The target was a DNA primase from Hyphomicrobiales, possibly a single domain of the enzyme.

Target sequence: MTAPRRIAFQRIAEAAIQHADAIVTRWLPGGKREGSEWCALNPMRADGRKGSFKVNLKSGKWGDFATGDRGGDLIALAAYLHRLDQGEAAKKLADMLGIDAYE

Starting nanobody sequence, numbered sequentially along the chain: QGQLVESGGGLVQPGGSLRLSCADAGSSFSLYFMAWYRQAPGKERELVARILNDGNTKYADFVKGRFTISRDNAKSTLYLQMNSLKPEDTAMYYCARFEITPSTFDSYWGQGTRVTVSA

The predicted pose of the binder on its target:
Amino acid sequence: MTAPRRIAFQRIAEAAIQHADAIVTRWLPGGKREGSEWCALNPMRADGRKGSFKVNLKSGKWGDFATGDRGGDLIALAAYLHRLDQGEAAKKLADMLGIDAYE
Amino acid sequence: QGQLVESGGGLVQPGGSLRLSCADAGSSFSLYFMAWYRQAPGKERELVARILNDGNTKYADFVKGRFTISRDNAKSTLYLQMNSLKPEDTAMYYCARFEITPSTFDSYWGQGTRVTVSA
């Protein structure tokens, strides 16, 4: 019996961060770069203050200071923004980036 | 949601060239990430090349400089120039479009165009 294939979360997250500008500015248009961070409105909620939602473009860590939602990489961000589980988000990113989704 | 239509496939001798085209009837073509994938009989679909909306490209290792992906945003068309074709390049070639927006994270695929490389 063959074991289930494992999703290569780390490899996918590392590949995604290499293109963070192209990806994140599309997910969160109208933001502003502040240092290494992209600061924007949170599209998952009404937000009267720009800058409550931040994505670090070098690490992929992100959070919404107003709600406490946060995550450690762009896979988690994709899952959050598009209401996907982590595996689905990872596979979609892998396809988009042209890499193998599995270990 | 436009439809992707591939063309330019055909029969060619080893060493020959073909240029594949993928017309996208959808709006906002310049914002898409796009790719060419291929699938030979009995094999899994595999990446050939992909191009991001900023022009960044990636090629599969087997391409070895023989193929070039490009896009013409004014014509809403993706291209794959294939040179020095080999019998192992025989496959169905698919155009893929990846939409990334605040509300969309989806892929769309064409029906494919067949490339046959034989003496």

All structures and changes in binding were predicted by a computational model, not measured.

## Trial 1: position 100

Mutating I to V at position 100 of the binder left predicted affinity essentially unchanged. In CDR3, I100 had rested against target R26, W27 and M96, with a hydrogen bond from its backbone to R26. The shorter valine kept only that bond and the W27 contact. Binder F105 also lost contact with target L84, and binder D106 lost its salt bridge to target K92. These losses appeared to cost little, and the starting design remained the incumbent.

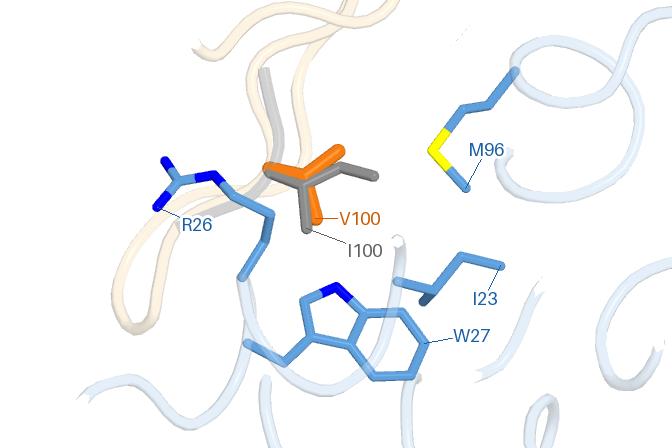
I to V at position 100 beside target I23, R26, W27 and M96, with the old side chain gray, the new one orange and target residues blue. Only one of the repeated predictions is pictured each time, with dashes for its possible hydrogen bonds; the text goes by what most predictions agree on, which may be fewer bonds.

## Trial 2: positions 54, 58 and 98

With D to Y at position 54, K to Y at position 58 and F to N at position 98, computed binding went down sharply. In CDR2, D54 had grazed target A22 and K58 had lain against target G98, while F98 in CDR3 had covered target D95 and M96. The variant could not be placed reliably. A small polar residue may have been a poor substitute for the ring over M96, but no mutation was tested alone.

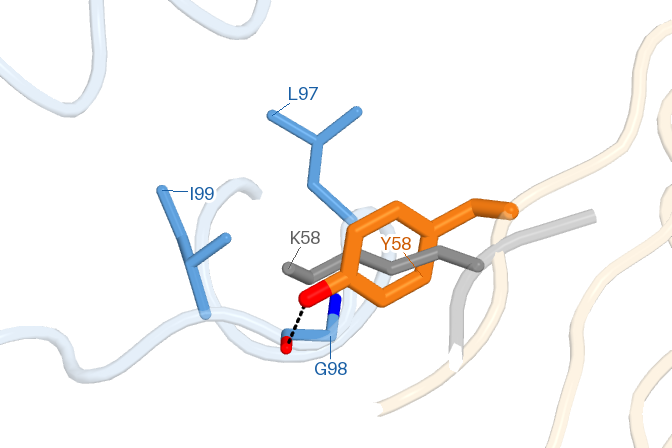
K to Y at position 58, near target L97, G98 and I99.

## Trial 3: positions 50, 103 and 105

The calculation strongly disfavored R to I at position 50, S to Q at position 103 and F to V at position 105. R50 in CDR2 had hydrogen-bonded to target H19 and the L97 backbone. In CDR3, S103 had only brushed target H82, whereas F105 had nestled among target W27, A78, H82, L84, K92, L93 and M96. No dependable pose emerged. Isoleucine cannot make arginine's side-chain hydrogen bonds and valine fills less space than phenylalanine, so either could have contributed.

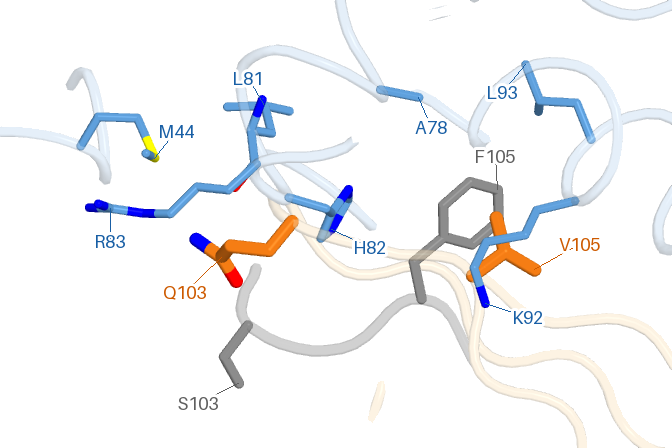
F to V at position 105 and S to Q at position 103, overlaid on the earlier pose near target A78, H82, K92 and L93.

## Trial 4: positions 98, 100 and 105

Combining F to S at position 98, I to V at position 100 and F to M at position 105 gave much lower predicted affinity. All three original CDR3 residues had contacted target M96, and without them the binder's placement was uncertain. Since the valine had been tolerated alone, loss of one or both aromatic rings was the likelier cause.

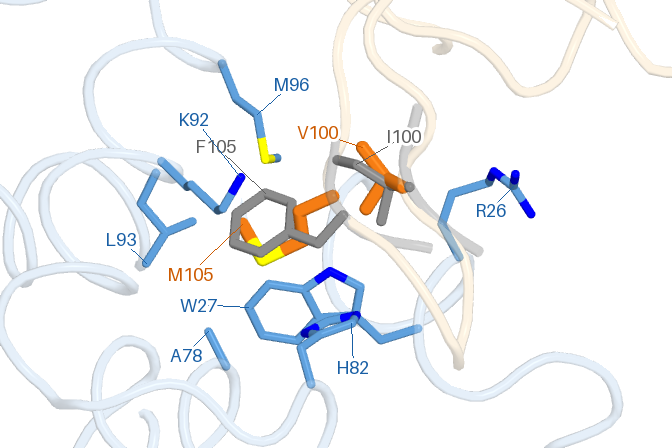
F to M at position 105 and I to V at position 100, with target R26, W27, H82 and M96.

## Trial 5: position 106

D to S at position 106 was computed to be favorable, and the variant became the incumbent. This CDR3 aspartate had formed a salt bridge with target K92, which the serine scarcely reached. Binder F105 also lost its contact with target L84. The contacts did not explain the gain, although the result suggested that the salt bridge was dispensable.

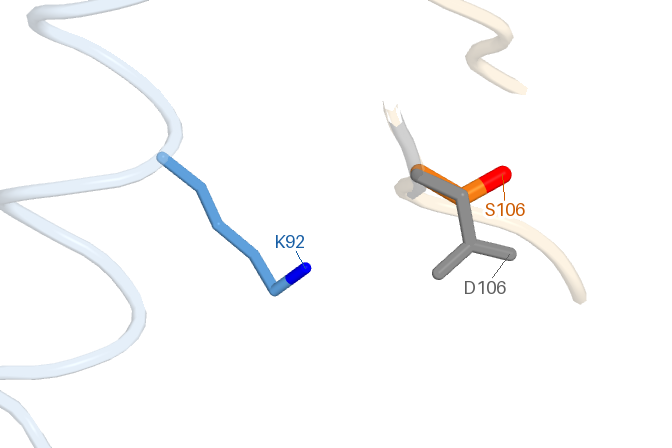
D to S at position 106, beside target K92.

## Trial 6: position 33

After F to L at position 33, predicted affinity was far lower than the new incumbent's. F33 in CDR1 had pressed against target A22, I23 and M96, and the leucine variant had no reliable pose. Because leucine is also hydrophobic, this nonpolar patch probably needed the size or flat shape of the ring.

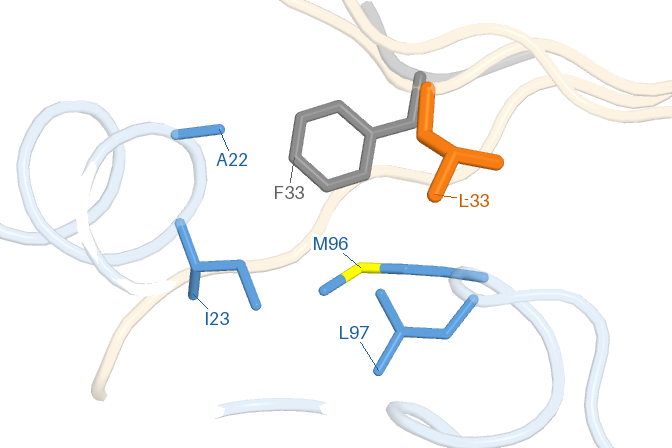
F to L at position 33, overlaid on the earlier pose near target A22, I23, M96 and L97.

## Trial 7: position 105

Changing F to K at position 105 sent computed binding steeply down. The phenylalanine had occupied the largely hydrophobic pocket around target W27, L93 and M96, while the lysine made only a glancing contact with target K92. The binder shifted, gaining contacts that included a salt bridge from its E99 to target R26, but losing hydrogen bonds made by its Y37, R50 and I100. A positive charge was probably ill suited to a nonpolar pocket edged by another lysine.

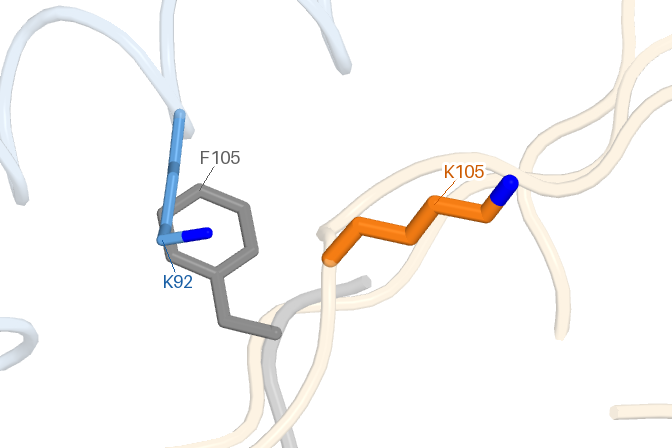
F to K at position 105 near target K92, with the old binder overlaid on the new pose.

## Trial 8: position 56

N to G at position 56 was strongly disfavored by the calculation. N56 in CDR2 had only skimmed target H19, and glycine made no persistent contact. Farther away, binder I100 and T101 lost their backbone hydrogen bonds to target R26 and H82, respectively, and binder F105 lost contact with target M96. Glycine may have loosened the loop, since the small local contact hardly explained so large an effect.

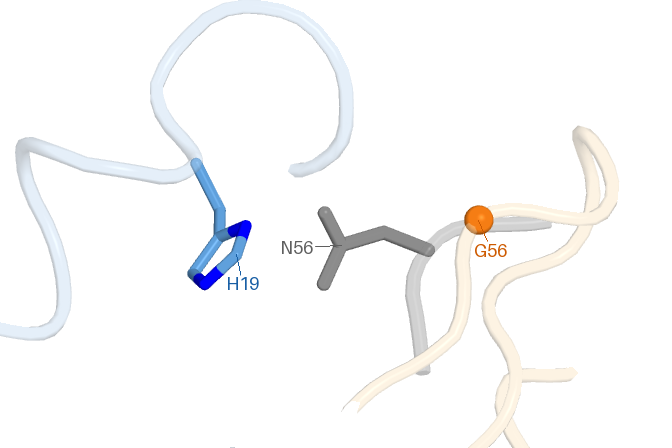
N to G at position 56, beside target H19.

## Trial 9: positions 50, 101 and 102

Together, R to I at position 50, T to S at position 101 and P to F at position 102 were computed to be highly unfavorable. Binder R50 had hydrogen-bonded to target H19 and L97. In CDR3, the T101 backbone had bonded to target H82, and P102 had leaned on target P29. The variant's pose was unresolved. Losing the arginine's bonds or the proline's rigidity could have mattered, but the effects were not separable.

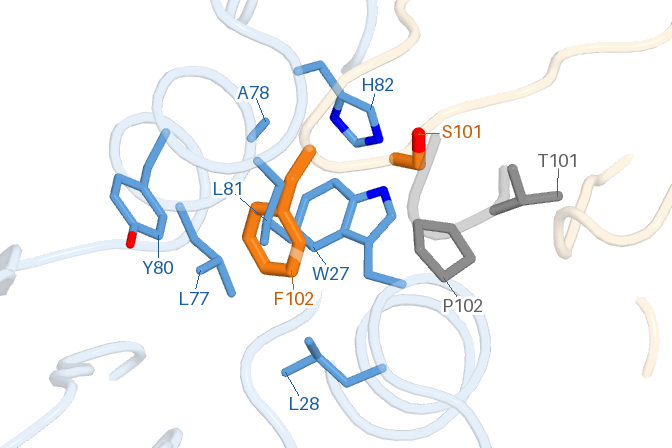
P to F at position 102 and T to S at position 101, overlaid on the earlier pose near target W27, L81 and H82.

## Trial 10: positions 100, 103 and 104

With I to V at position 100, S to D at position 103 and T to S at position 104, computed binding went up sharply. The variant, which retained S106, became the incumbent. Binder V100 sat against target I23, R26 and W27, without isoleucine's M96 contact or backbone bond to R26. Binder D103 and S104, like their predecessors, touched target H82 only lightly, and S104 also grazed target W27.

The whole binder moved. Its F33 left target I23 and M96 for H19 and R26, its Y37 gained a hydrogen bond to target H19, and its L31 parted from target R26. The gain may have come from this new seating. Valine alone had been neutral in the starting design, and no single mutation could be credited.

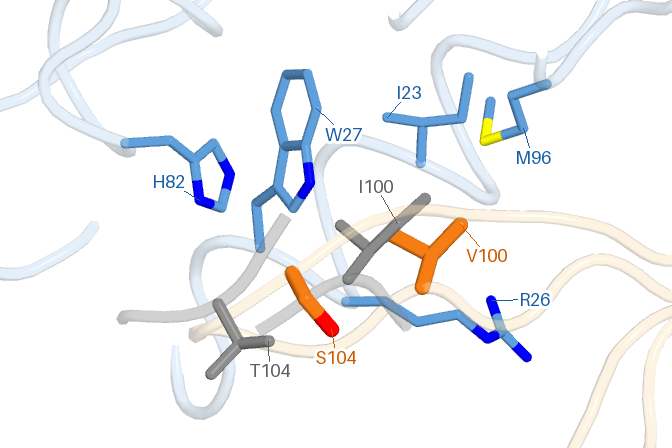
I to V at position 100 and T to S at position 104, with target I23, R26, W27, H82 and M96.

## Trial 11: positions 33, 100 and 102

F to L at position 33, V to T at position 100 and P to S at position 102 left predicted affinity much lower. In the incumbent, binder F33 had met target H19, A22 and R26, binder V100 had met target I23, R26 and W27, and binder P102 had met target P29. No trustworthy pose was found. The leucine had already been disfavored alone in the earlier pose, and the other mutations put hydroxyl groups at formerly nonpolar positions, so each was a plausible contributor.

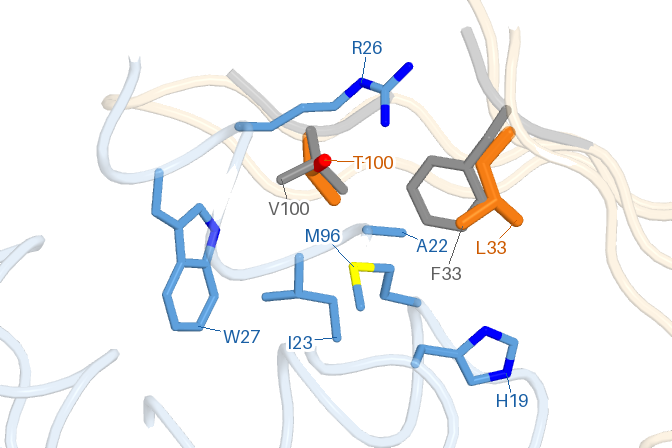
V to T at position 100 and F to L at position 33, with target H19, A22, I23, R26 and W27.

## Trial 12: positions 53, 103 and 105

The combination of N to S at position 53, D to L at position 103 and F to W at position 105 was heavily disfavored by the calculation. In CDR2, serine lost the hydrogen bond from N53 to target R26. Binder L103 reached target P43 and M44, while W105 kept much of the pocket but lost target A78 and L84. The pose shifted, pulling binder F33 and Y37 off target H19 and back to their earlier partners. The added hydrophobic contacts apparently did not offset these changes.

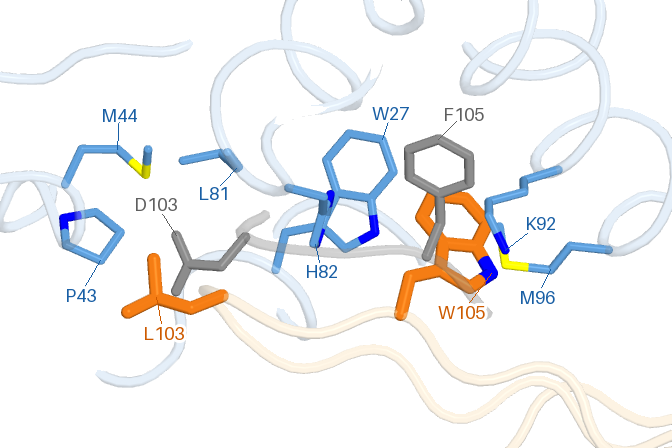
F to W at position 105 and D to L at position 103 near target W27, P43, M44 and H82, with the old binder overlaid on the new pose.

## Trial 13: positions 100, 103 and 106

After V to D at position 100, D to T at position 103 and S to L at position 106, computed binding went far down. Binder D100 formed a salt bridge with target R26 and a hydrogen bond to W27, but lost valine's contact with target I23. Binder T103 remained peripheral, and L106 lacked serine's faint contact with target M96. The binder again moved, its F33 and Y37 leaving target H19. The new polar bonds may not have repaid the cost of removing water from a charge at position 100, though that mutation was not isolated.

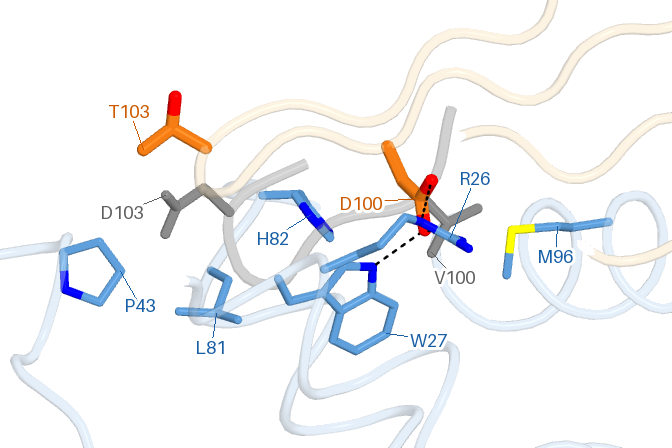
V to D at position 100 and D to T at position 103 near target R26, W27 and H82, with the old binder overlaid on the new pose.

## Trial 14: position 104

S to L at position 104 was computed to be very unfavorable. Both side chains made only marginal contact with target W27 and H82, so the contacts offered no explanation. The CDR3 loop may have needed a small or polar residue here.

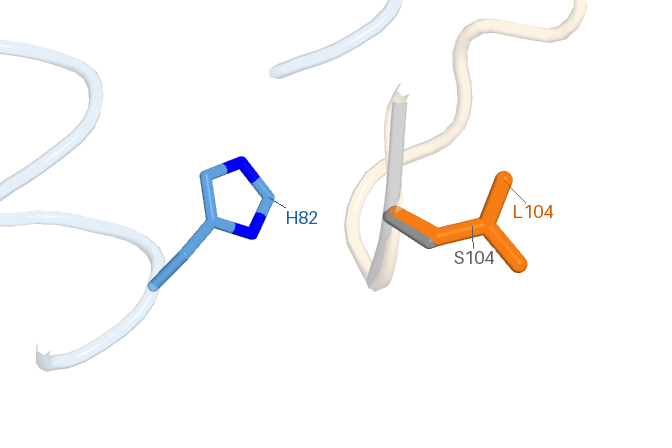
S to L at position 104, beside target H82.

## Trial 15: positions 50, 100 and 105

Mutating R to Y at position 50, V to Y at position 100 and F to D at position 105 gave far lower predicted affinity. Binder R50 had lain along target H19, with a hydrogen bond to the Q18 backbone and a salt bridge to D21. The variant could not be positioned with confidence. Possible causes included loss of that salt bridge, crowding at the valine's site beside target I23 and W27, and a charge in the pocket that binder F105 had filled.

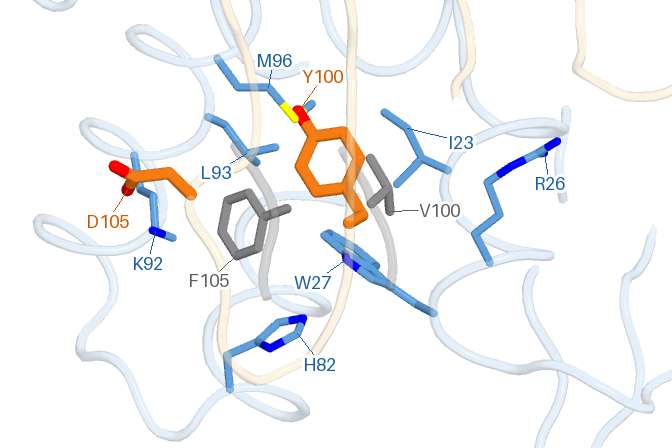
F to D at position 105 and V to Y at position 100, overlaid on the earlier pose near target I23, W27, L93 and M96.

## Trial 16: position 53

With N to Y at position 53, computed binding went down. The tyrosine traded asparagine's hydrogen bond to target R26 for one to the target A22 backbone, and lay against both residues. Binder F33 lost contact with target R26, and binder F105 with target L84. A compact polar partner seemed to suit R26 better than a bulky ring did.

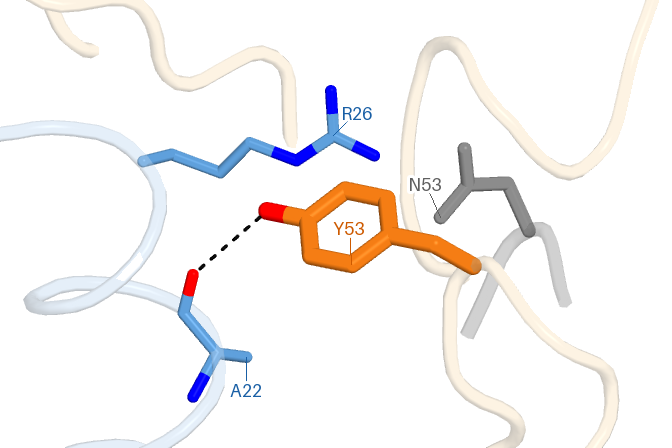
N to Y at position 53, with target A22 and R26.

## Trial 17: positions 102, 103 and 106

P to M at position 102, D to L at position 103 and S to K at position 106 were strongly disfavored by the calculation. Binder M102 kept the contact with target P29 and added a hydrogen bond between its backbone and that of target R26. Binder positions 103 and 106 still only brushed target H82 and M96, respectively. Binder R50 gained contact with target A22, while binder F98 lost target L97. These modest changes did not account for the large drop.

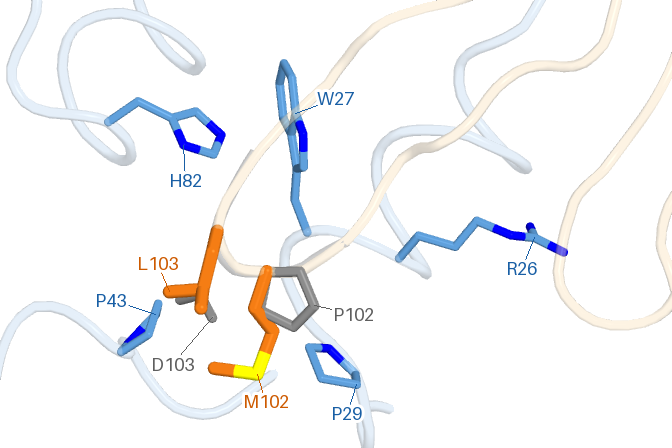
P to M at position 102 and D to L at position 103, with target R26, W27, P29 and H82.

## The best design and what the predictions favored

The best design came from trial 10 and had much higher predicted affinity than the start. It carried I to V at position 100, S to D at position 103, T to S at position 104 and D to S at position 106.

Final sequence: QGQLVESGGGLVQPGGSLRLSCADAGSSFSLYFMAWYRQAPGKERELVARILNDGNTKYADFVKGRFTISRDNAKSTLYLQMNSLKPEDTAMYYCARFEVTPDSFSSYWGQGTRVTVSA

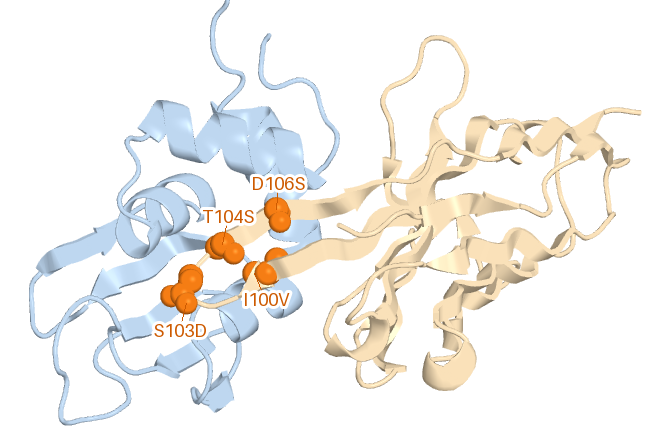
The final complex, with the target pale blue, the binder pale orange and side chains that differ from the start as orange spheres.

The predictions favored a binder anchored by two aromatic residues, each supported by a single mutation in the earlier pose. Binder F105 filled the pocket formed by target W27, A78, H82, L84, K92, L93 and M96, and binder F33 finally lay across target H19, A22 and R26. Nonpolar support came from a compact V100 against target I23, R26 and W27, from F98 against target M96 and L97, and from P102 against target P29.

Around this core, the favored design placed polar partners, with binder R50 at target Q18 and D21, binder K58 at the target Q18 backbone and binder N53 at target R26. The framework contributed Y37 and L47 at target H19 and E44 at target R11, while binder S107 and W109 hydrogen-bonded to the target M96 backbone. Small polar residues were preferred at binder positions 103, 104 and 106, despite their slight contacts.

The calculations argued against leucine at binder positions 33 or 104, lysine at 105, glycine at 56 and, less strongly, tyrosine at 53. Replacing binder R50, F98 or P102, or putting a polar or bulky residue at position 100, was also disfavored, although these were tested only in combinations. An added salt bridge or hydrogen bond was not by itself a sign of higher predicted affinity.